# Review of a minibinder against a bacterial pyrophosphokinase

The binder covered a patch of bacterial 2-amino-4-hydroxy-6-hydroxymethyldihydropteridine pyrophosphokinase that combined nonpolar side chains, from both loops and helices, with acidic residues on the helices. All structures and binding effects described here were computed; none was measured.

Target sequence: MATVFLGLGTNLGDRAANLRTALTALSDLARIDAVSAIYETAPLYVLDQPAFLNMAVRVTTPLSPRDLLIELKALENELGRVASVRYGPRLIDLDILLYDGVVMDDSDLTIPHPRLHERRFALVPLADIAADHAHPVLGRNVADLLAALPSTDDVLPSAVTLD

Starting binder, 83 residues: MELTEEEREIILIGFRKLRRKGYSEEKAIYALAQAYEEYKEKGKADTLYSAFLSIIANGIPYIPVKDEYLDLIEEYIEEEKKR

Structure prediction before any mutation:
């Protein structure tokens, strides 16, 4: 059994419903051990983009990194895309942020997530549930990685709940 | 012969996946037993779950499975249904 931290993001359609559906589907693949608060992420440099809802989850799963990636990509496809747009954006993004202490860099799977340390929208919710968790490559914990980034107002708590 | 804890969890994930896709309980047990035999005896897959994914990608072929593997998977699924 492995402890895995996943990032969830959605900015299209009914964003709360997308997160609820994703969490329900994830419960078939893994035991959900913790969920973060939900955050609104607004891109400060591109004002035309819809705001994201971002959250992080900790799960316990028997699936290998490769098998988990396969199932997460299947979930992204199953949850769909904006209607009538053949190559349009997904309704939900599911990312593997950390998988135990694993370090791997295959052509289509990099763990830890290669941009985790650059992304406030991933680190802020992840810090809710894993502040002291070490990044196995950088040797710093999640809280320290977040503190090393510029302080901005781009990731704020959301009023959305998943009750 | 007994299932490990990890094997039990993988079997449940696979069973739920096939049931959500509309496969009968019997077909789901057959596919899991086939995957378990392939993984345990033939050593062709890196994980039990990857053996399972290969089986379903091929349309759950009609290949004979030893009764002992069918019984093992069926008994576990029946046990889980009572919990």
């Amino acid at each position: 059994m492995a402890t895995v931290f996943l990032g969830l993001g959605t900015n299209l359609g009914d964003r709360a419903a997308n997160l609820r559906t994703a969490l329900t589907a994830l419960s078939d693949l893994a035991r959900i051990d913790a969920v973060s608060a939900i955050y609104e992420t607004a891109p400060l440099y591109v004002l035309d983009q819809p705001a994201f809802l971002n959250m992080a989850v900790r799960v316990t799963t028997p699936l290998s990194p490769r098998d988990l990636l396969i199932e997460l990509k299947a979930l992204e496809n199953e949850l769909g895309r904006v209607a009538s747009v053949r190559y349009g954006p997904r309704l939900i993004d599911l990312d593997i942020l950390l998988y135990d202490g694993v370090v791997m860099d295959d052509s289509d799977l990099t763990i830890p997530h290669p941009r985790l340390h650059e992304r406030r929208f991933a680190l802020v919710p992840l810090a809710d549930i894993a502040a002291d968790h070490a990044h196995p490559v950088l040797g710093r914990n999640v809280a320290d990685l977040l503190a090393a980034l510029p302080s901005t107002d781009d990731v704020l708590p959301s009023a959305v709940t998943l009750d | 012969m007994e299932l490990t804890e990890e094997e039990r969890e993988i079997i449940l994930i696979g069973f739920r996946k096939l049931r959500r896709k509309g496969y009968s309980e019997e077909k789901a047990i057959y596919a899991l037993a086939q995957a378990y035999e392939e993984y345990k005896e033939k050593g062709k897959a890196d994980t039990l779950y990857s053996a399972f994914l290969s089986i379903i990608a091929n349309g759950i072929p009609y290949i004979p499975v030893k009764d002992e593997y069918l019984d093992l998977i069926e008994e576990y699924i029946e046990e889980e249904k009572k919990r």

On the binder's first helix, Glu6, Glu9, Ile10 and Ile13 gathered around target Pro62. Glu9 also reached target Met1, and Ile13 lay against target Leu29 and Leu63. Further along, Lys17 and Arg20 formed salt bridges with target Glu71 and Asp28, respectively.

Binder Thr47, in a loop, hydrogen-bonded to target Asp67. On the binder's third helix, Tyr49 rested against target Leu63, Asp67 and Glu71, with a hydrogen bond to Glu71, while Leu53 met target Ile70.

## 1. Binder positions 18 and 45

This candidate, with alanine in place of Leu18 and glycine in place of Ala45, was predicted to bind more strongly than the start and became the working design. Neither position, in the first helix and a loop respectively, held a steady target contact before or after. Nearby, binder Arg16 settled against target Asp28 and binder Lys17 against target Glu71, while binder Arg20 lost its packing with Asp28. That adjustment may have helped, but neither mutation could be credited alone.

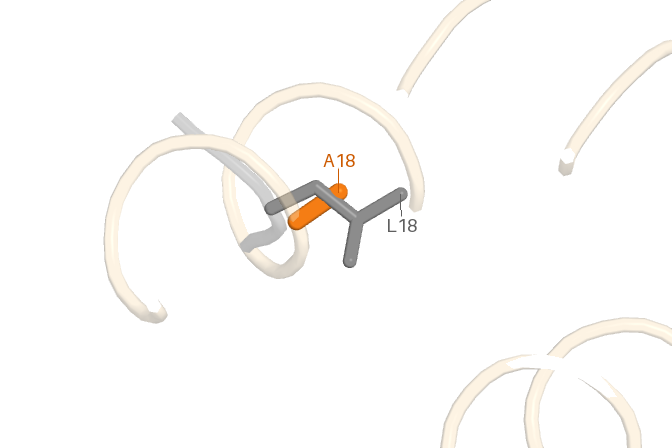
Alanine in place of Leu18, with the old side chain gray and the new one orange; target residues, blue in other close-ups, were too distant to draw. In every panel, a dashed line is a polar contact in that particular model; the description keeps to bonds found in a majority of the models.

## 2. Binder positions 16 and 17

For predicted binding, lysine in place of Arg16 with histidine in place of Lys17 was highly detrimental. The original residues had met target Asp28 and Glu71, respectively, but the candidate could not be placed reliably on the target. Histidine, shorter than lysine and mostly uncharged, probably could not sustain the salt bridge to Glu71.

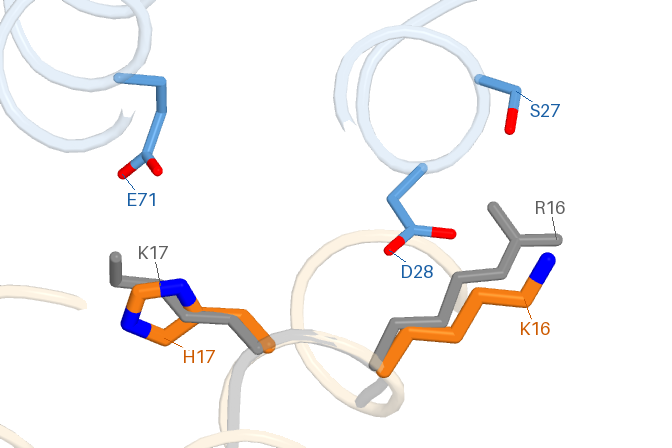
Lysine in place of Arg16 and histidine in place of Lys17, overlaid on the earlier pose beside target Ser27, Asp28 and Glu71.

## 3. Binder positions 13 and 16

The computed effect of valine in place of Ile13 and isoleucine in place of Arg16 was a large reduction in binding against the working design. No dependable complex emerged. Valine may have underfilled the space among target Leu29, Pro62 and Leu63, while isoleucine offered target Asp28 no complementary charge.

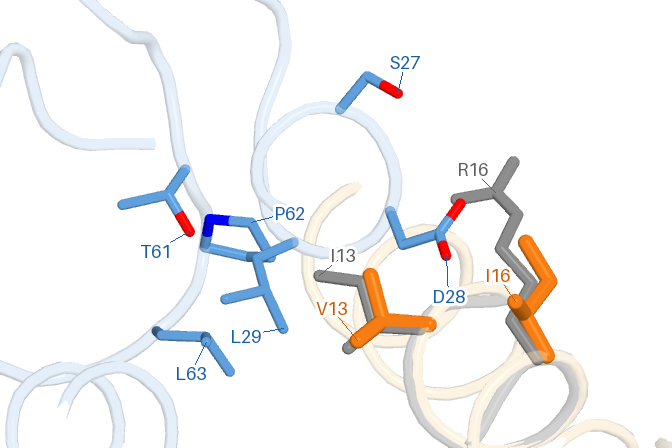
Valine in place of Ile13 and isoleucine in place of Arg16, overlaid on the earlier pose near target Asp28, Leu29, Pro62 and Leu63.

## 4. Binder positions 17 and 49

Glutamate in place of Lys17 and arginine in place of Tyr49 gave a far poorer predicted binder than the working design. Both original residues had engaged target Glu71, and the candidate's placement was uncertain. Glutamate would be expected to repel that acid, and arginine lacked the ring that had covered target Leu63 and Asp67.

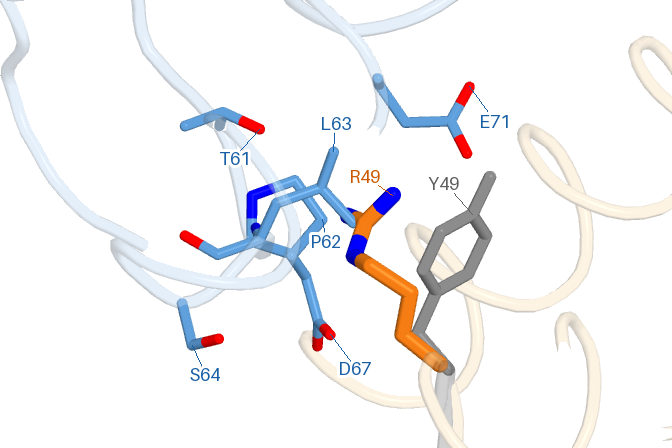
Arginine in place of Tyr49, overlaid on the earlier pose near target Leu63, Asp67 and Glu71.

## 5. Binder positions 40 and 76

With leucine in place of Lys40 and phenylalanine in place of Tyr76, the candidate was modelled as binding more strongly than the working design, and both mutations were kept. These sites, on the second and fourth helices, had no lasting contact with the target in either form. Both became more hydrophobic, but the contacts did not explain the gain.

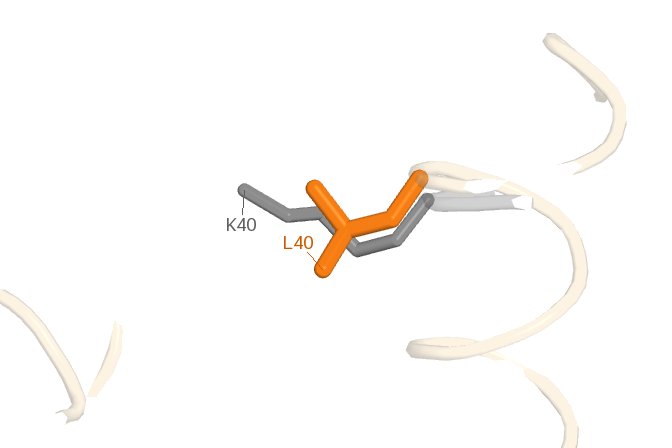
Leucine in place of Lys40, with no target residue near enough to draw.

## 6. Binder positions 6, 9 and 13

Glutamine in place of Glu6, proline in place of Glu9 and leucine in place of Ile13 were together very harmful to predicted binding. All the original residues had leaned on target Pro62, and the candidate found no convincing bound arrangement. Proline, which lacks a backbone amide hydrogen, may have distorted the first helix, and leucine's different branching may have fitted poorly.

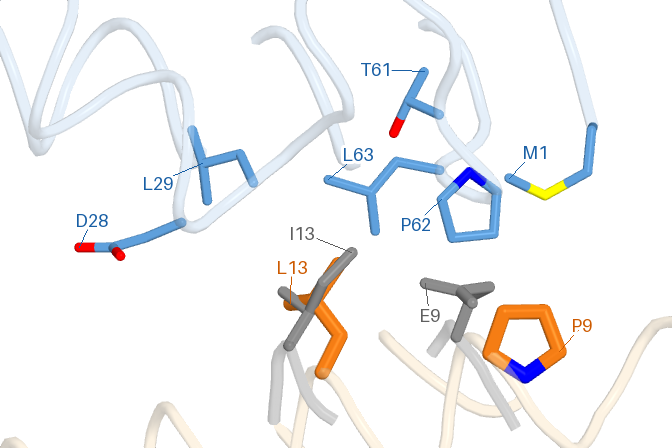
Leucine in place of Ile13 and proline in place of Glu9, near target Met1, Leu29, Pro62 and Leu63.

## 7. Binder position 83

The predicted effect of lysine in place of Arg83 was roughly neutral, so the working design stayed as it was. The mutation preserved a positive charge at the chain's end, where neither side chain steadily engaged the target.

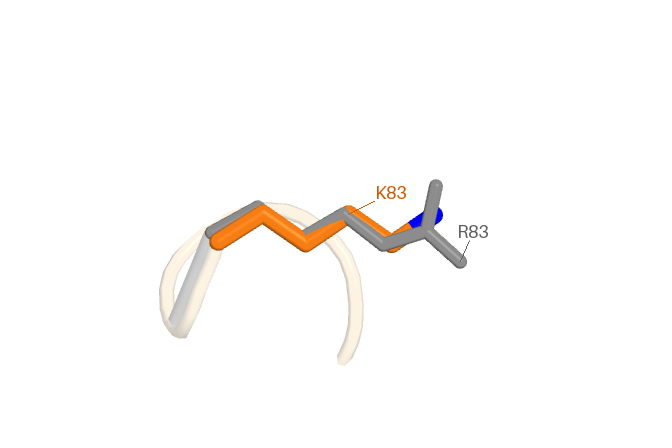
Lysine in place of Arg83, with no target residue within drawing range.

## 8. Binder positions 9, 16 and 17

Isoleucine in place of Glu9, asparagine in place of Arg16 and histidine in place of Lys17 made an expected binder much poorer than the working design. There, Glu9 had touched target Met1 and Pro62, Arg16 had hydrogen-bonded to the backbone of target Asp28, and Lys17 had paired with target Glu71. The candidate had no trustworthy placement, plausibly because it withdrew positive charge from both acids.

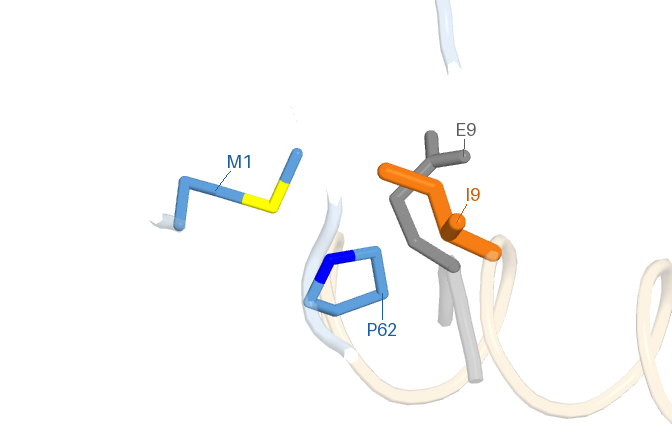
Isoleucine in place of Glu9, with target Met1 and Pro62.

## 9. Binder positions 17 and 50

The candidate with histidine in place of Lys17 and alanine in place of Ser50 was predicted to bind far less strongly than the working design. Its position on the target was unresolved. Ser50 had only grazed target Asp67, so losing the lysine's salt bridge to target Glu71 seemed the likelier cause, although histidine was never tried alone.

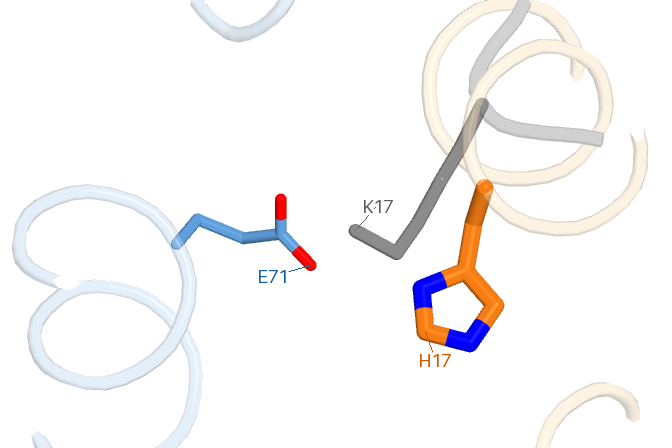
Histidine in place of Lys17, with target Glu71.

## 10. Binder positions 13 and 20

As far as modelled binding went, valine in place of Ile13 with phenylalanine in place of Arg20 was severely detrimental. No reliable interface remained to inspect. Phenylalanine could not reproduce the salt bridge to target Asp28, and valine again offered less bulk to target Leu29, Pro62 and Leu63. Either mutation could have been responsible.

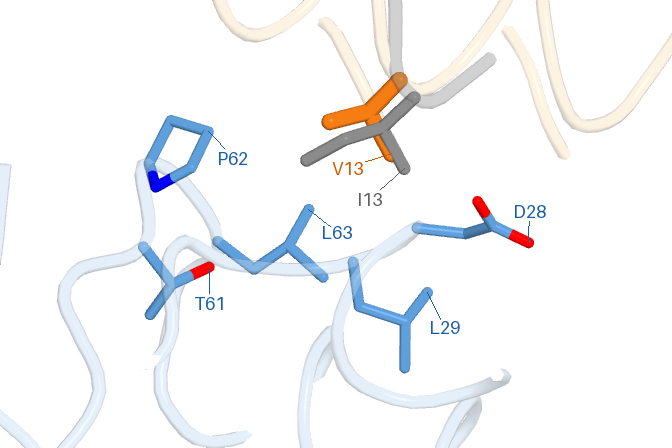
Valine in place of Ile13, near target Leu29, Pro62 and Leu63.

## 11. Binder positions 50 and 53

Judged against the working design, the effect of histidine in place of Ser50 and valine in place of Leu53 was a steep fall in predicted binding. Histidine merely brushed target Asp67, as serine had. Valine lost leucine's contact with target Ile70 and only skimmed target Glu71. The shorter side chain probably gave up useful hydrophobic packing, though histidine's bulk may also have mattered.

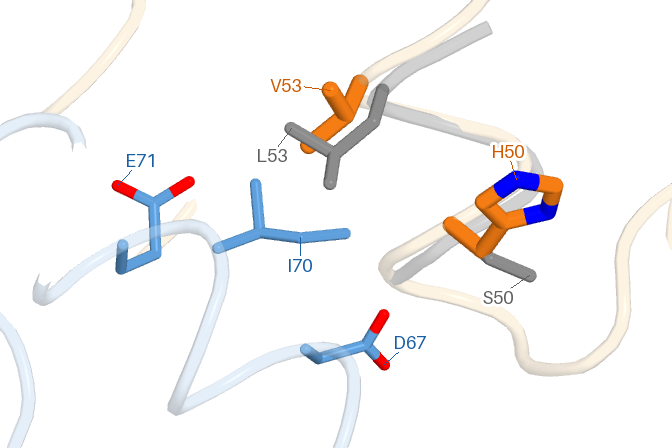
Valine in place of Leu53 and histidine in place of Ser50, with target Asp67, Ile70 and Glu71.

## 12. Binder positions 6, 47 and 49

Glutamine in place of Glu6, methionine in place of Thr47 and arginine in place of Tyr49 yielded a much weaker predicted binder than the working design. How it would sit on the target was unclear. Methionine lacked threonine's hydroxyl for bonding to target Asp67, and arginine again removed the ring beside target Leu63. Both were plausible costs, inseparable from the mutation facing target Pro62.

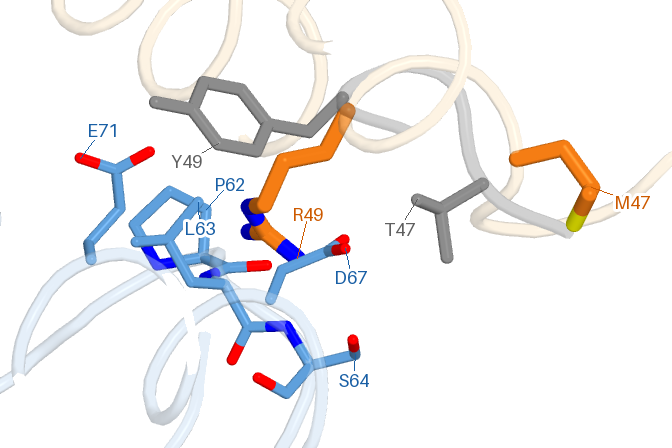
Arginine in place of Tyr49 and methionine in place of Thr47, overlaid on the earlier pose near target Leu63, Ser64, Asp67 and Glu71.

## 13. Binder position 67

With lysine in place of the binder's own Asp67, the candidate was computed to bind more strongly than the working design, and replaced it. Neither residue at this fourth-helix site made a persistent target contact. The charge reversal may have suited the acidic patch from a distance, but no direct contact accounted for the result.

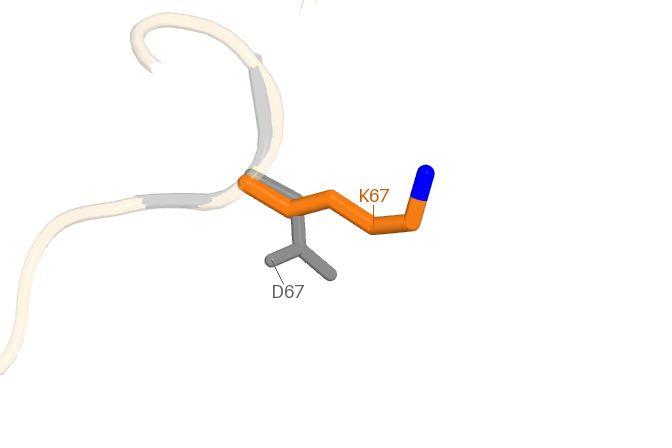
Lysine in place of binder Asp67, with no target residue close enough to show.

## 14. Binder positions 9, 16 and 62

Glutamine in place of Glu9, lysine in place of Arg16 and glutamate in place of Tyr62 were jointly beneficial to predicted binding, and all were carried forward. Glutamine kept the contacts with target Met1 and Pro62. Lysine still lay against target Asp28 but exchanged arginine's backbone hydrogen bond for a salt bridge. Binder position 62, in a loop, had no steady partner on the target either way.

The new charge pair may have helped, though it was not isolated. Its presence here also suggested that histidine at position 17 had been the main liability in candidate 2.

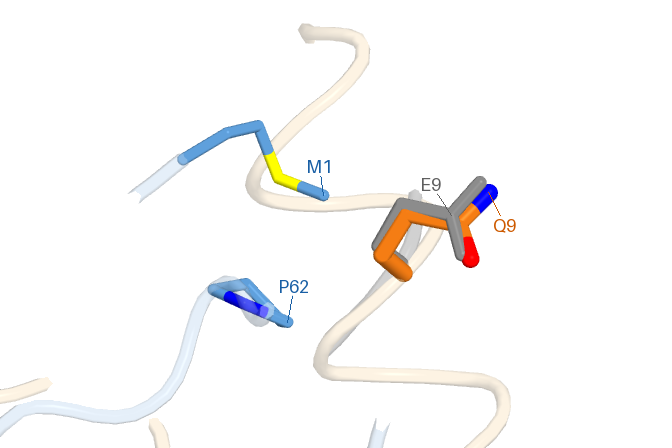
Glutamine in place of Glu9, with target Met1 and Pro62.

## 15. Binder positions 56, 60 and 78

The modelled effect on binding of leucine in place of Ile56, glycine in place of Ile60 and lysine in place of Glu78 was about neutral, and none was retained. These positions, in the third helix, a loop and the fourth helix, lay outside the interface before and after. Added positive charge evidently did not guarantee a gain.

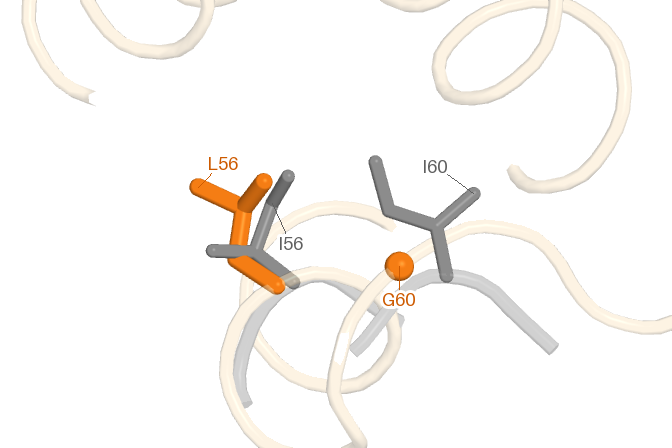
Leucine in place of Ile56 and glycine in place of Ile60, with the target too distant to draw.

## 16. Binder positions 2, 21 and 36

Lysine in place of Glu2, leucine in place of Lys21 and leucine in place of Tyr36 gave a binder predicted to be on par with the working design, which was left unchanged. In keeping with that, neither old nor new residues, in the opening loop and first two helices, engaged the target consistently.

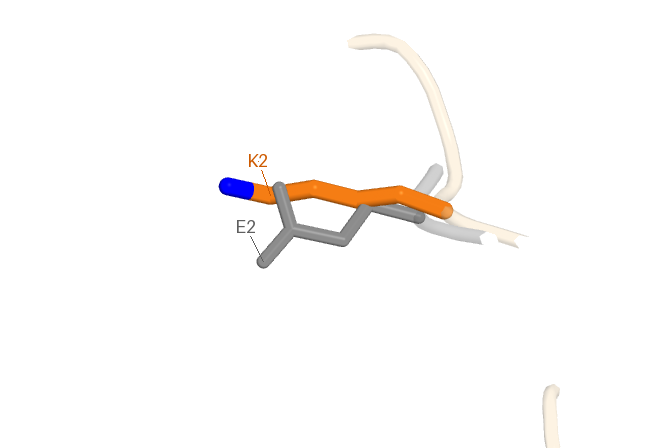
Lysine in place of Glu2, with no target residue near enough to include.

## The final design and what the target favored

Candidate 14 was the best overall, with a confidently modelled interface and far better predicted binding than the start. It carried the new residues Gln9, Lys16, Ala18, Leu40, Gly45, Glu62, Lys67 and Phe76.

Final sequence: MELTEEERQIILIGFKKARRKGYSEEKAIYALAQAYEEYLEKGKGDTLYSAFLSIIANGIPEIPVKKEYLDLIEEFIEEEKKR

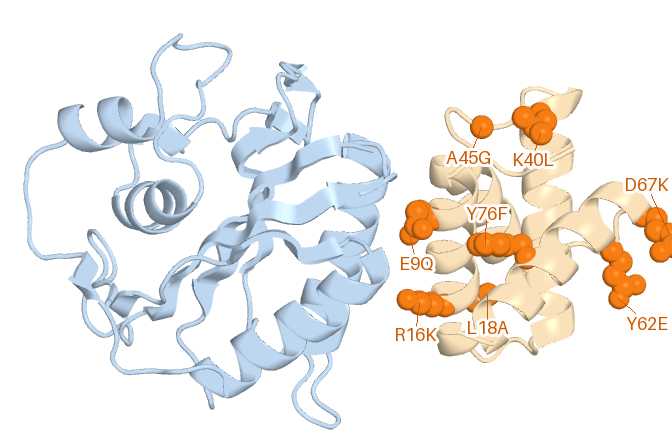
The final complex, with the target pale blue, the binder pale orange and side chains that differed from the start as orange spheres.

The predictions favored nonpolar packing supported by positive charges facing the target's acids. On the binder's first helix, that meant isoleucines at 10 and 13 against target Pro62, with Ile13 also reaching target Leu29 and Leu63, and long polar side chains at 6 and 9. It also meant binder Lys16 and Arg20 paired with target Asp28, and binder Lys17 with target Glu71. Elsewhere, the favored binder offered a hydroxyl at 47 for target Asp67, tyrosine at 49 for target Leu63 and Glu71, and a leucine-sized hydrophobe at 53 for target Ile70.

The predictions argued against removing positive charge at binder positions 16, 17 or 20, shortening or reshaping Ile13, shortening Leu53, replacing Thr47 or Tyr49, and putting proline in the first helix. Each warning rested on combined mutations, so individual costs remained uncertain. Every predicted gain preserved the core contacts, and came from changes outside the interface, alone or alongside conservative exchanges within it.